# Side-chain swaps in a minibinder against VasD

The target was the type VI secretion system protein VasD from Cohaesibacter.

Target sequence: MRTRLMLLAAALLFALAGCNGPSATTVNISAAGSANMNGGAPVKLKVFYLKSAGNFASADFFALFNKGSETLGDNLLGTDDIQMVPGRTANKSRSLATEPTAVGIVAAFRDIGGAKFLAVRRISPGQENNLKVIVSGNSVSIR

Starting binder sequence: MSLSLAKLVAEINIEAEDGDPEAVAEAVLKLFEKDGKKYRVMVIPQEEKNGKKYFQVFVYEVKEQ

In silico complex, binder last:
């Protein structure tokens, strides 16, 4: 009994030692696409994990989509792509050892004139963050 | 930047040995720039097949101001 307890305590200490760095930031995205999104066509979302929200919403759409790393520089901590299908929900989970404070999303709508193709939201670094993304018509938003 | 005047004028599928979205965008823009109009492009990487890269490119004519 005591020998097994010492082994369990040692195993727990090794597990904690392996996680002694900063707490990971987890971002869970549930992206719901309406049947009418993007004129009834699939759409790709680009997800950006950011040090700061500051310059994301003012950035050029084409630069973000085509050369996001160059455009965002050191502000960019990671990216994901989400392929959306009309009327379906897509899920993406990402864990980062860094400390992102915001998530930015760009939607590749076919008709971008007058579209709401950008959304950004602050998140809590070192914690689990759950984001609902809604894609409908030519609009993307984060809850 | 205002996108209210952006009009889709072409959809292009590109197969390449290498490259990235920025290089593809520059190449496609050079094909369109000769008519004196302003163009922008959106480059969507596709799944890689048989060691080749695939890109879907949307070309937009934009009007300034």
């Amino acid at each position: 009994m005591r020998t097994r307890l010492m082994l369990l305590a040692a195993a727990l200490l090794f597990a904690l030692a392996g996680c002694n760095g900063p707490s990971a930031t987890t971002v869970n995205i549930s992206a719901a696409g309406s049947a009418n999104m993007n004129g009834g066509a699939p759409v790709k979302l680009k997800v950006f994990y950011l040090k700061s929200a500051g310059n994301f919403a003012s950035a050029d759409f084409f630069a973000l989509f085509n050369k996001g790393s160059e455009t965002l520089g050191d502000n960019l901590l990671g990216t994901d792509d989400i392929q959306m299908v009309p009327g379906r929900t897509a899920n993406k989970s990402r864990s980062l050892a860094t400390e992102p404070t915001a998530v930015g999303i760009v939607a590749a709508f076919r008709d971008i004139g007058g579209a709401k193709f950008l959304a950004v939201r602050r998140i809590s670094p070192g914690q689990e963050n759950n984001l609902k993304v809604i894609v409908s018509g030519n609009s993307v938003s984060i809850r | 930047m205002s996108l209210s005047l952006a009009k889709l004028v072409a959809e292009i599928n590109i197969e390449a040995e290498d490259g990235d979205p920025e290089a593809v965008a520059e190449a496609v823009l050079k094909l369109f720039e000769k008519d004196g109009k302003k163009y922008r492009v959106m480059v969507i990487p596709q799944e890689e097949k048989n060691g080749k890269k695939y890109f879907q490119v949307f070309v937009y004519e934009v009007k300034e101001q």

All structures and binding outcomes described here were computed, and none were measured.

## The binder's strands and helix

The first design combined E11D in the binder's first strand with P21T in its helix. The starting binder, which served as the initial reference, had no reliably predicted position on VasD, so neither Glu11 nor Pro21 had assignable contacts. The pair ranked about the same and was not kept. Its placement remained just as uncertain.

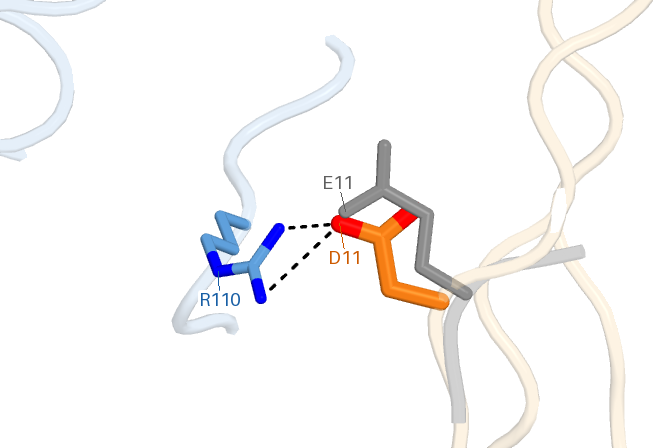
The E11D swap and target Arg110, with the old side chain in gray, the new one in orange and the target in blue. In every panel, a dashed line is a polar contact in that particular model; the text counts only contacts that most of the models share.

Next came M1W at the binder's amino terminus and R40L in its second strand, again replacing residues without known partners. This design ranked worse and was set aside. It too lacked a dependable pose, leaving no contacts to explain the decline.

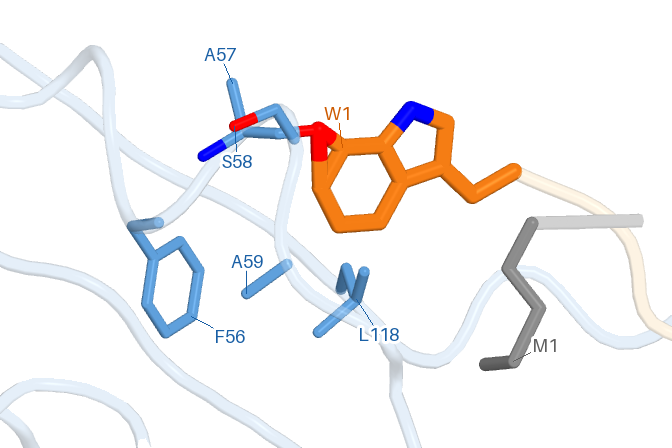
M1W, with the old binder laid onto the new pose, beside target Phe56, Ala57, Ser58, Ala59 and Leu118.

P45D in the second strand and F58Y in the third also replaced residues whose contacts were undefined. The design ranked far better and became the reference, now with a well-defined pose. Binder Asp45 formed a backbone hydrogen bond with target Lys44 and salt bridges with Lys44 and Lys46, despite lying near the target's Asp81. Binder Tyr58 rested against target Arg110. A carboxylate plausibly suited the neighboring lysines, although this design alone could not separate the two swaps.

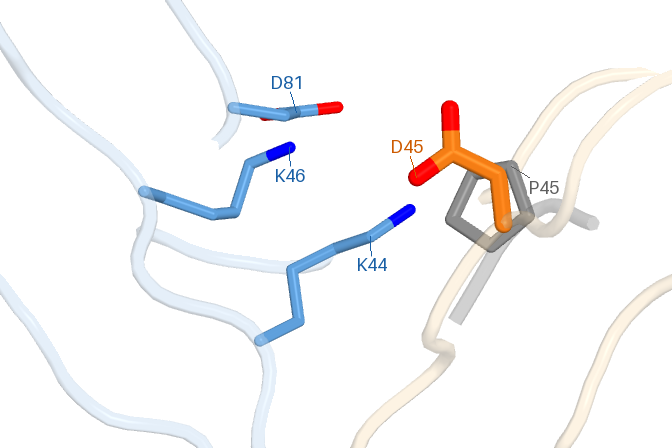
P45D among target Lys44, Lys46 and Asp81.

## The second strand and its surroundings

E11D was then paired with D45P. In the reference, binder Glu11 formed a salt bridge with target Arg110, while Asp45 engaged the target's lysines. The result ranked worse, and the reference stood. Asp11 preserved its salt bridge, whereas Pro45 retained only the backbone hydrogen bond; a backbone link between binder Glu22 and target Asn66 also disappeared. Lost charge pairing at position 45 was the likeliest cause, though a cost from Asp11 could not be excluded.

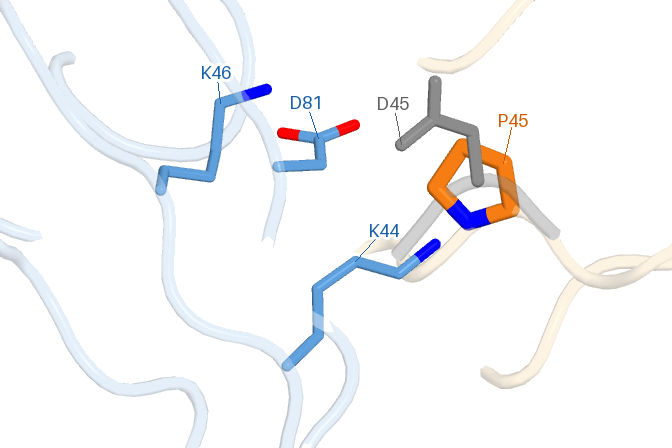
D45P with target Lys44, Lys46 and Asp81.

The single swap V43R altered a second-strand valine that lay against target Asn66 and made a backbone hydrogen bond with it. It ranked far worse and was discarded. The binder could no longer be placed with confidence, suggesting that a long, charged arginine fitted poorly where a compact, strand-favoring residue had been.

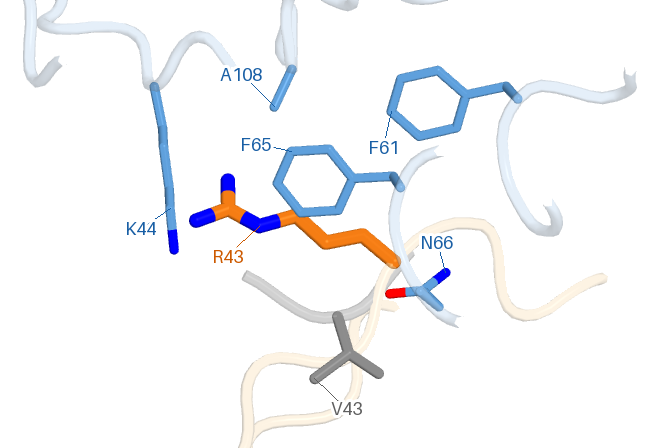
V43R near target Lys44, Phe61, Phe65, Asn66 and Ala108.

M42Q and I44M changed the residues on either side. Binder Met42 had touched target Phe61, Phe62, Phe65 and Ala108, and binder Ile44 had touched target Lys44 and Ala108. Together the swaps ranked far worse, so neither was retained. No reliable pose emerged. A polar amide among aromatic rings may have been costly, as may the loss of a β-branched strand residue.

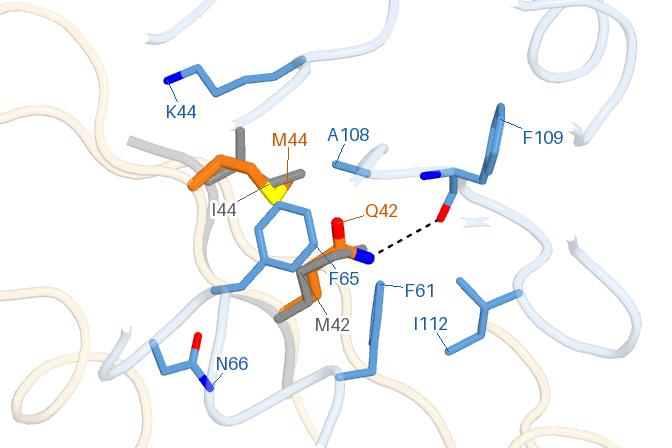
M42Q and I44M with target residues including Lys44, Phe61, Phe65 and Ala108.

Another design joined K30E in the helix to Y58W. Binder Lys30 had no persistent partner on VasD, while Tyr58 leaned on target Arg110. It ranked worse and was dropped. Glu30 likewise made no lasting contact, and Trp58 reached target Ala108 as well as Arg110. Binder Glu22 gained a salt bridge to target Lys67, and binder Ile44 a backbone hydrogen bond to target Lys44. However, Glu22 lost its backbone bond to target Asn66, Val43 its packing on that residue, and Met42 its contact with target Ala108. The larger ring may have shifted the binder at a net cost.

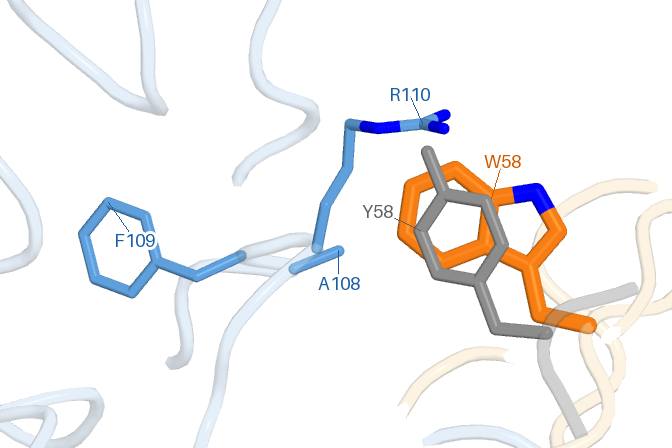
Y58W beside target Ala108, Phe109 and Arg110.

## The helix beside target Asn66 and Lys67

E22A was tested alone. Binder Glu22 shared a backbone-to-backbone hydrogen bond with target Asn66 and touched Lys67, with its carboxylate close to the target's Glu70. Alanine ranked better and entered the reference. It kept the backbone bond, so the gain probably came from relieving repulsion between the acidic side chains.

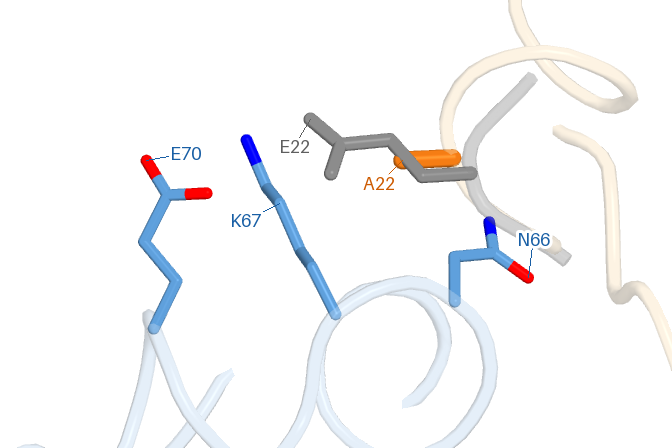
E22A facing target Asn66, Lys67 and Glu70.

A22E was then combined with E61R in the third strand. Binder Ala22 held the backbone bond to target Asn66, and binder Glu61 had no consistent target contact. The combination ranked far worse, leaving Ala22 in place. The restored Glu22 touched target Lys67 and again approached Glu70, now without the backbone bond. Renewed repulsion probably contributed. Arg61 made no stable contact, so any share it had in the large drop went unexplained.

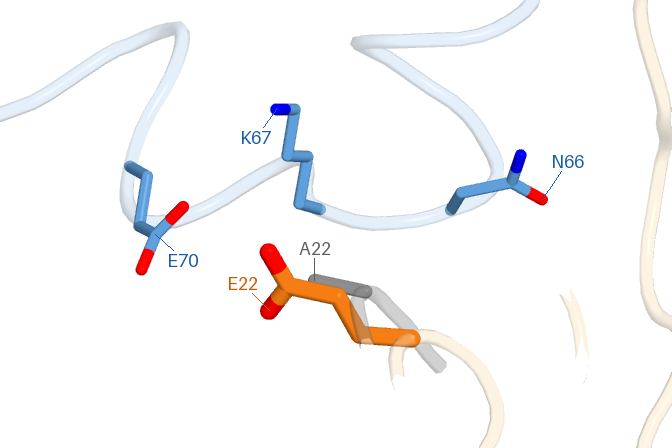
A22E facing target Asn66, Lys67 and Glu70.

## Contacts around target Arg110 and Asn66

L8W and M42Y introduced aromatic rings into the first and second strands. Binder Leu8 had lain against target Arg110, and Met42 against the target's phenylalanine cluster and Ala108. This design ranked far worse and was not pursued. The prediction no longer settled on a pose, perhaps because one or both bulky rings crowded the interface.

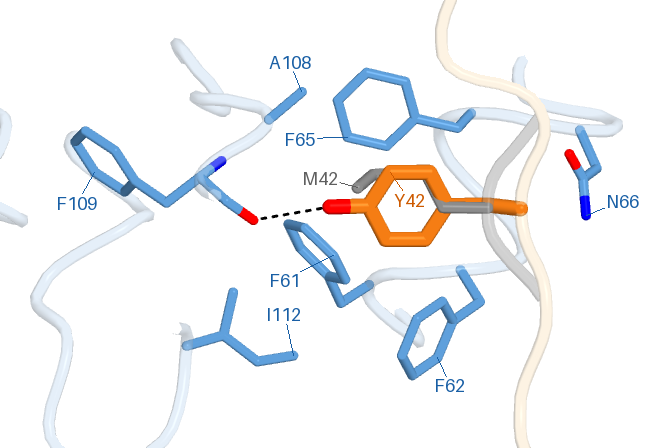
M42Y with target residues including Phe61, Phe62, Phe65 and Ala108.

L8Y accompanied V41T, changing the same leucine beside target Arg110 and a second-strand valine that made a backbone hydrogen bond with target Asn66. The pair ranked far worse than the reference, which was retained. Both new residues preserved those contacts. Binder Tyr58 gained a hydrogen bond to target Arg110, while binder Tyr60 lost one to that arginine's backbone. These modest differences did not explain so large a fall.

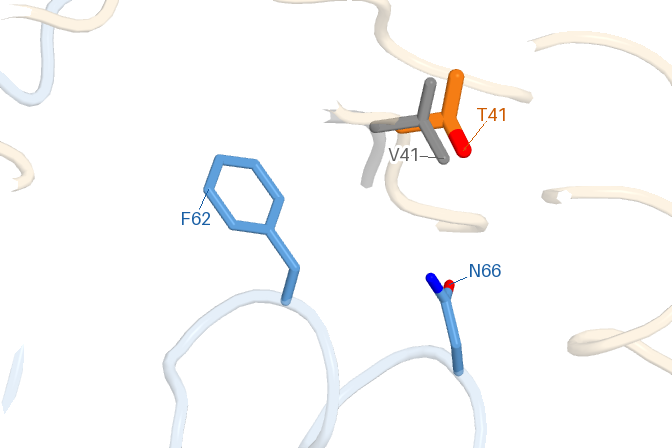
V41T next to target Phe62 and Asn66.

V41E and I44L both fell in the second strand, where Val41 bonded through the backbone to target Asn66 and Ile44 contacted target Lys44 and Ala108. Ranking far worse, the design was abandoned. Its position on VasD was uncertain. Both swaps removed β-branched residues, which may have destabilized the strand, although the earlier threonine design suggested that branching at position 41 might not suffice.

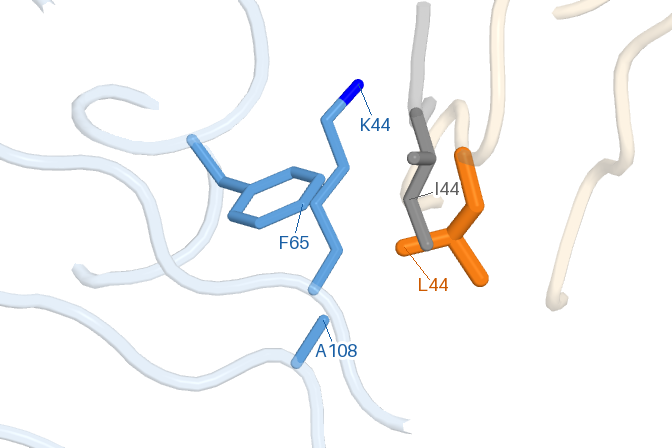
I44L near target Lys44, Phe65 and Ala108.

L8F was tried with P21N. Binder Leu8 contacted target Arg110, and Pro21 in the helix sat against target Asn66. The design ranked better, and both swaps were carried forward. Phe8 and Asn21 maintained those contacts, and Asn21 added a hydrogen bond to the backbone of target Phe65, although binder Tyr60 lost its bond to the Arg110 backbone. Asparagine can donate hydrogen bonds where proline cannot, which offered a plausible reason, but its effect was not separated from that of Phe8.

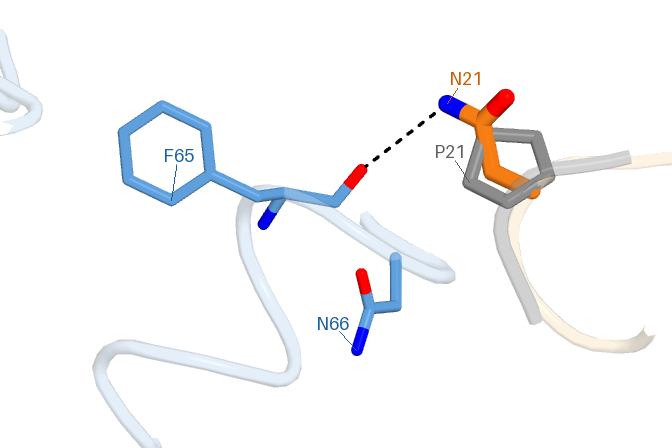
P21N alongside target Phe65 and Asn66.

## The amino terminus and the target's hydrophobic patch

L3I and R40N changed the binder's terminal loop and second strand. Leu3 had nestled among target Phe61, Phe62, Ile112 and Phe117, while Arg40 touched target Phe62 and formed a salt bridge with Asp60. The result ranked far worse and was rejected. Ile3 kept the same partners and Asn40 still reached Phe62, but the salt bridge was gone. That loss may have mattered in this setting, as may the altered shape at position 3.

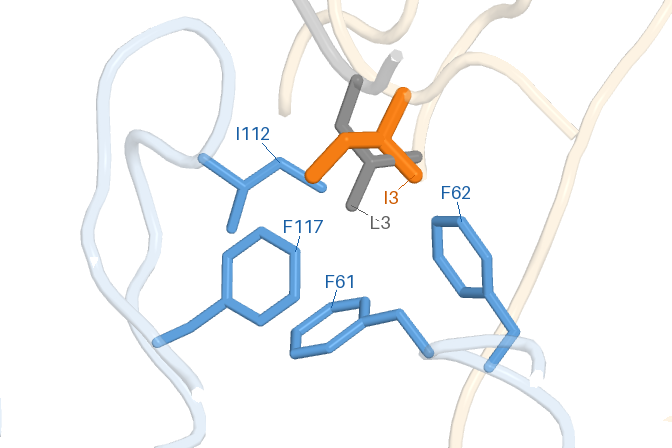
L3I among target Phe61, Phe62, Ile112 and Phe117.

M1V and A6V replaced binder Met1, which touched target Asp60, and Ala6 in the first strand, which touched target Ile112. The ranking was essentially unchanged, and the reference stayed. Val1 had no lasting contact, and Val6 still met only Ile112. Unless the effects cancelled, the terminal contact seemed to count for little.

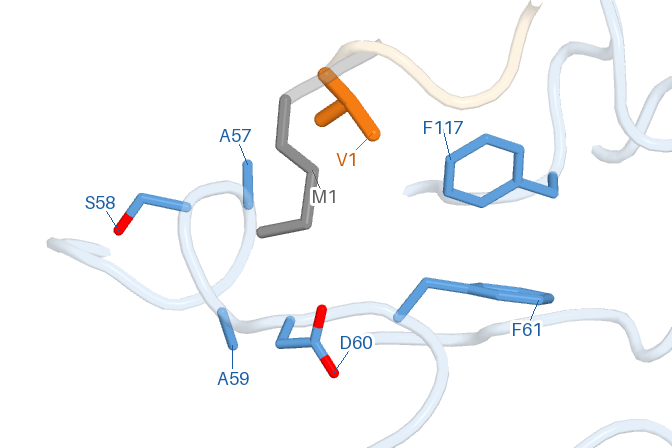
M1V with target residues including Asp60, Phe61 and Phe117.

A6L was combined with M42A. Binder Ala6 contacted target Ile112, and Met42 spanned target Phe61, Phe62, Phe65 and Ala108. This design ranked better and became the reference. Leu6 reached target Phe62 as well as Ile112, while Ala42 touched only Phe62. Binder Ile44 now met target Phe65, and Tyr58 gained a hydrogen bond to target Asn38 and contact with Phe109. Binder Leu3 parted from target Ile112, and Arg40 lost its salt bridge to target Asp60, which was therefore not indispensable. Moving bulk from position 42 to position 6 may have let the sheet settle more favorably, though neither swap was tested alone.

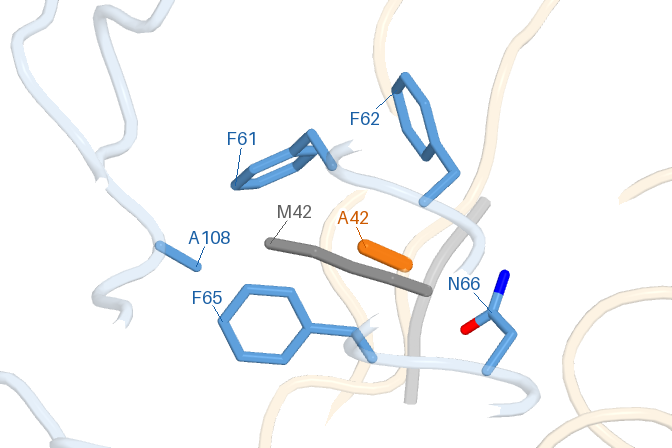
M42A beside target Phe61, Phe62, Phe65, Asn66 and Ala108.

## The interface as a whole

That design was the best overall, carrying A6L, L8F, P21N, E22A, M42A, P45D and F58Y. It ranked far better than the start and had a confidently predicted interface.

Final binder sequence: MSLSLLKFVAEINIEAEDGDNAAVAEAVLKLFEKDGKKYRVAVIDQEEKNGKKYFQVYVYEVKEQ

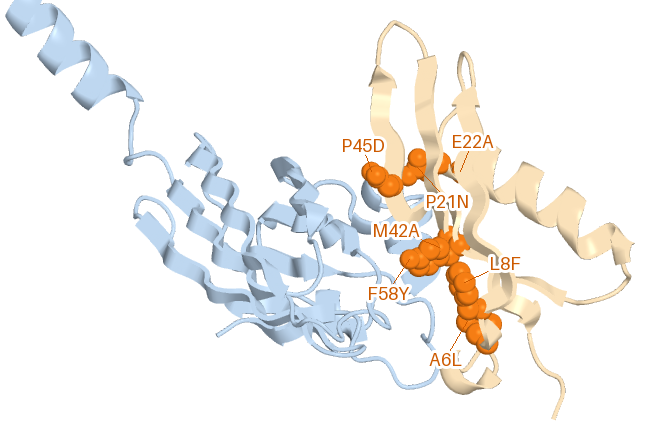
The final complex, with VasD in pale blue, the binder in pale orange and the side chains that differ from the start as orange spheres.

The predictions favored a binder anchored by backbone hydrogen bonds, from Ala22, Val41 and Val43 to target Asn66 and from Ser4 to target Gly113. Nonpolar side chains covered the adjoining patch: Leu3 met target Phe117, Leu6 met Phe62 and Ile112, a small Ala42 met Phe62, and Ile44 met Phe65 and Ala108. Binder Arg40 and Tyr60 also lay against target Phe62, with Tyr60 bonding to the backbone of target Phe109. Around target Arg110, the favored binder presented aromatic Phe8 and Tyr58 together with acidic Glu11. It also offered an acid at position 45 to target Lys44, and an amide at position 21 to the backbone of target Phe65.

The clearest features to avoid for predicted binding, each isolated by a single swap, were arginine at binder position 43 and glutamate at position 22 near target Glu70. More tentatively, because they came in pairs, the predictions disfavored polar residues at 41, glutamine or tyrosine at 42, methionine or leucine at 44, proline at 45, tryptophan at 58, rings larger than phenylalanine at 8, and isoleucine at 3 combined with asparagine at 40.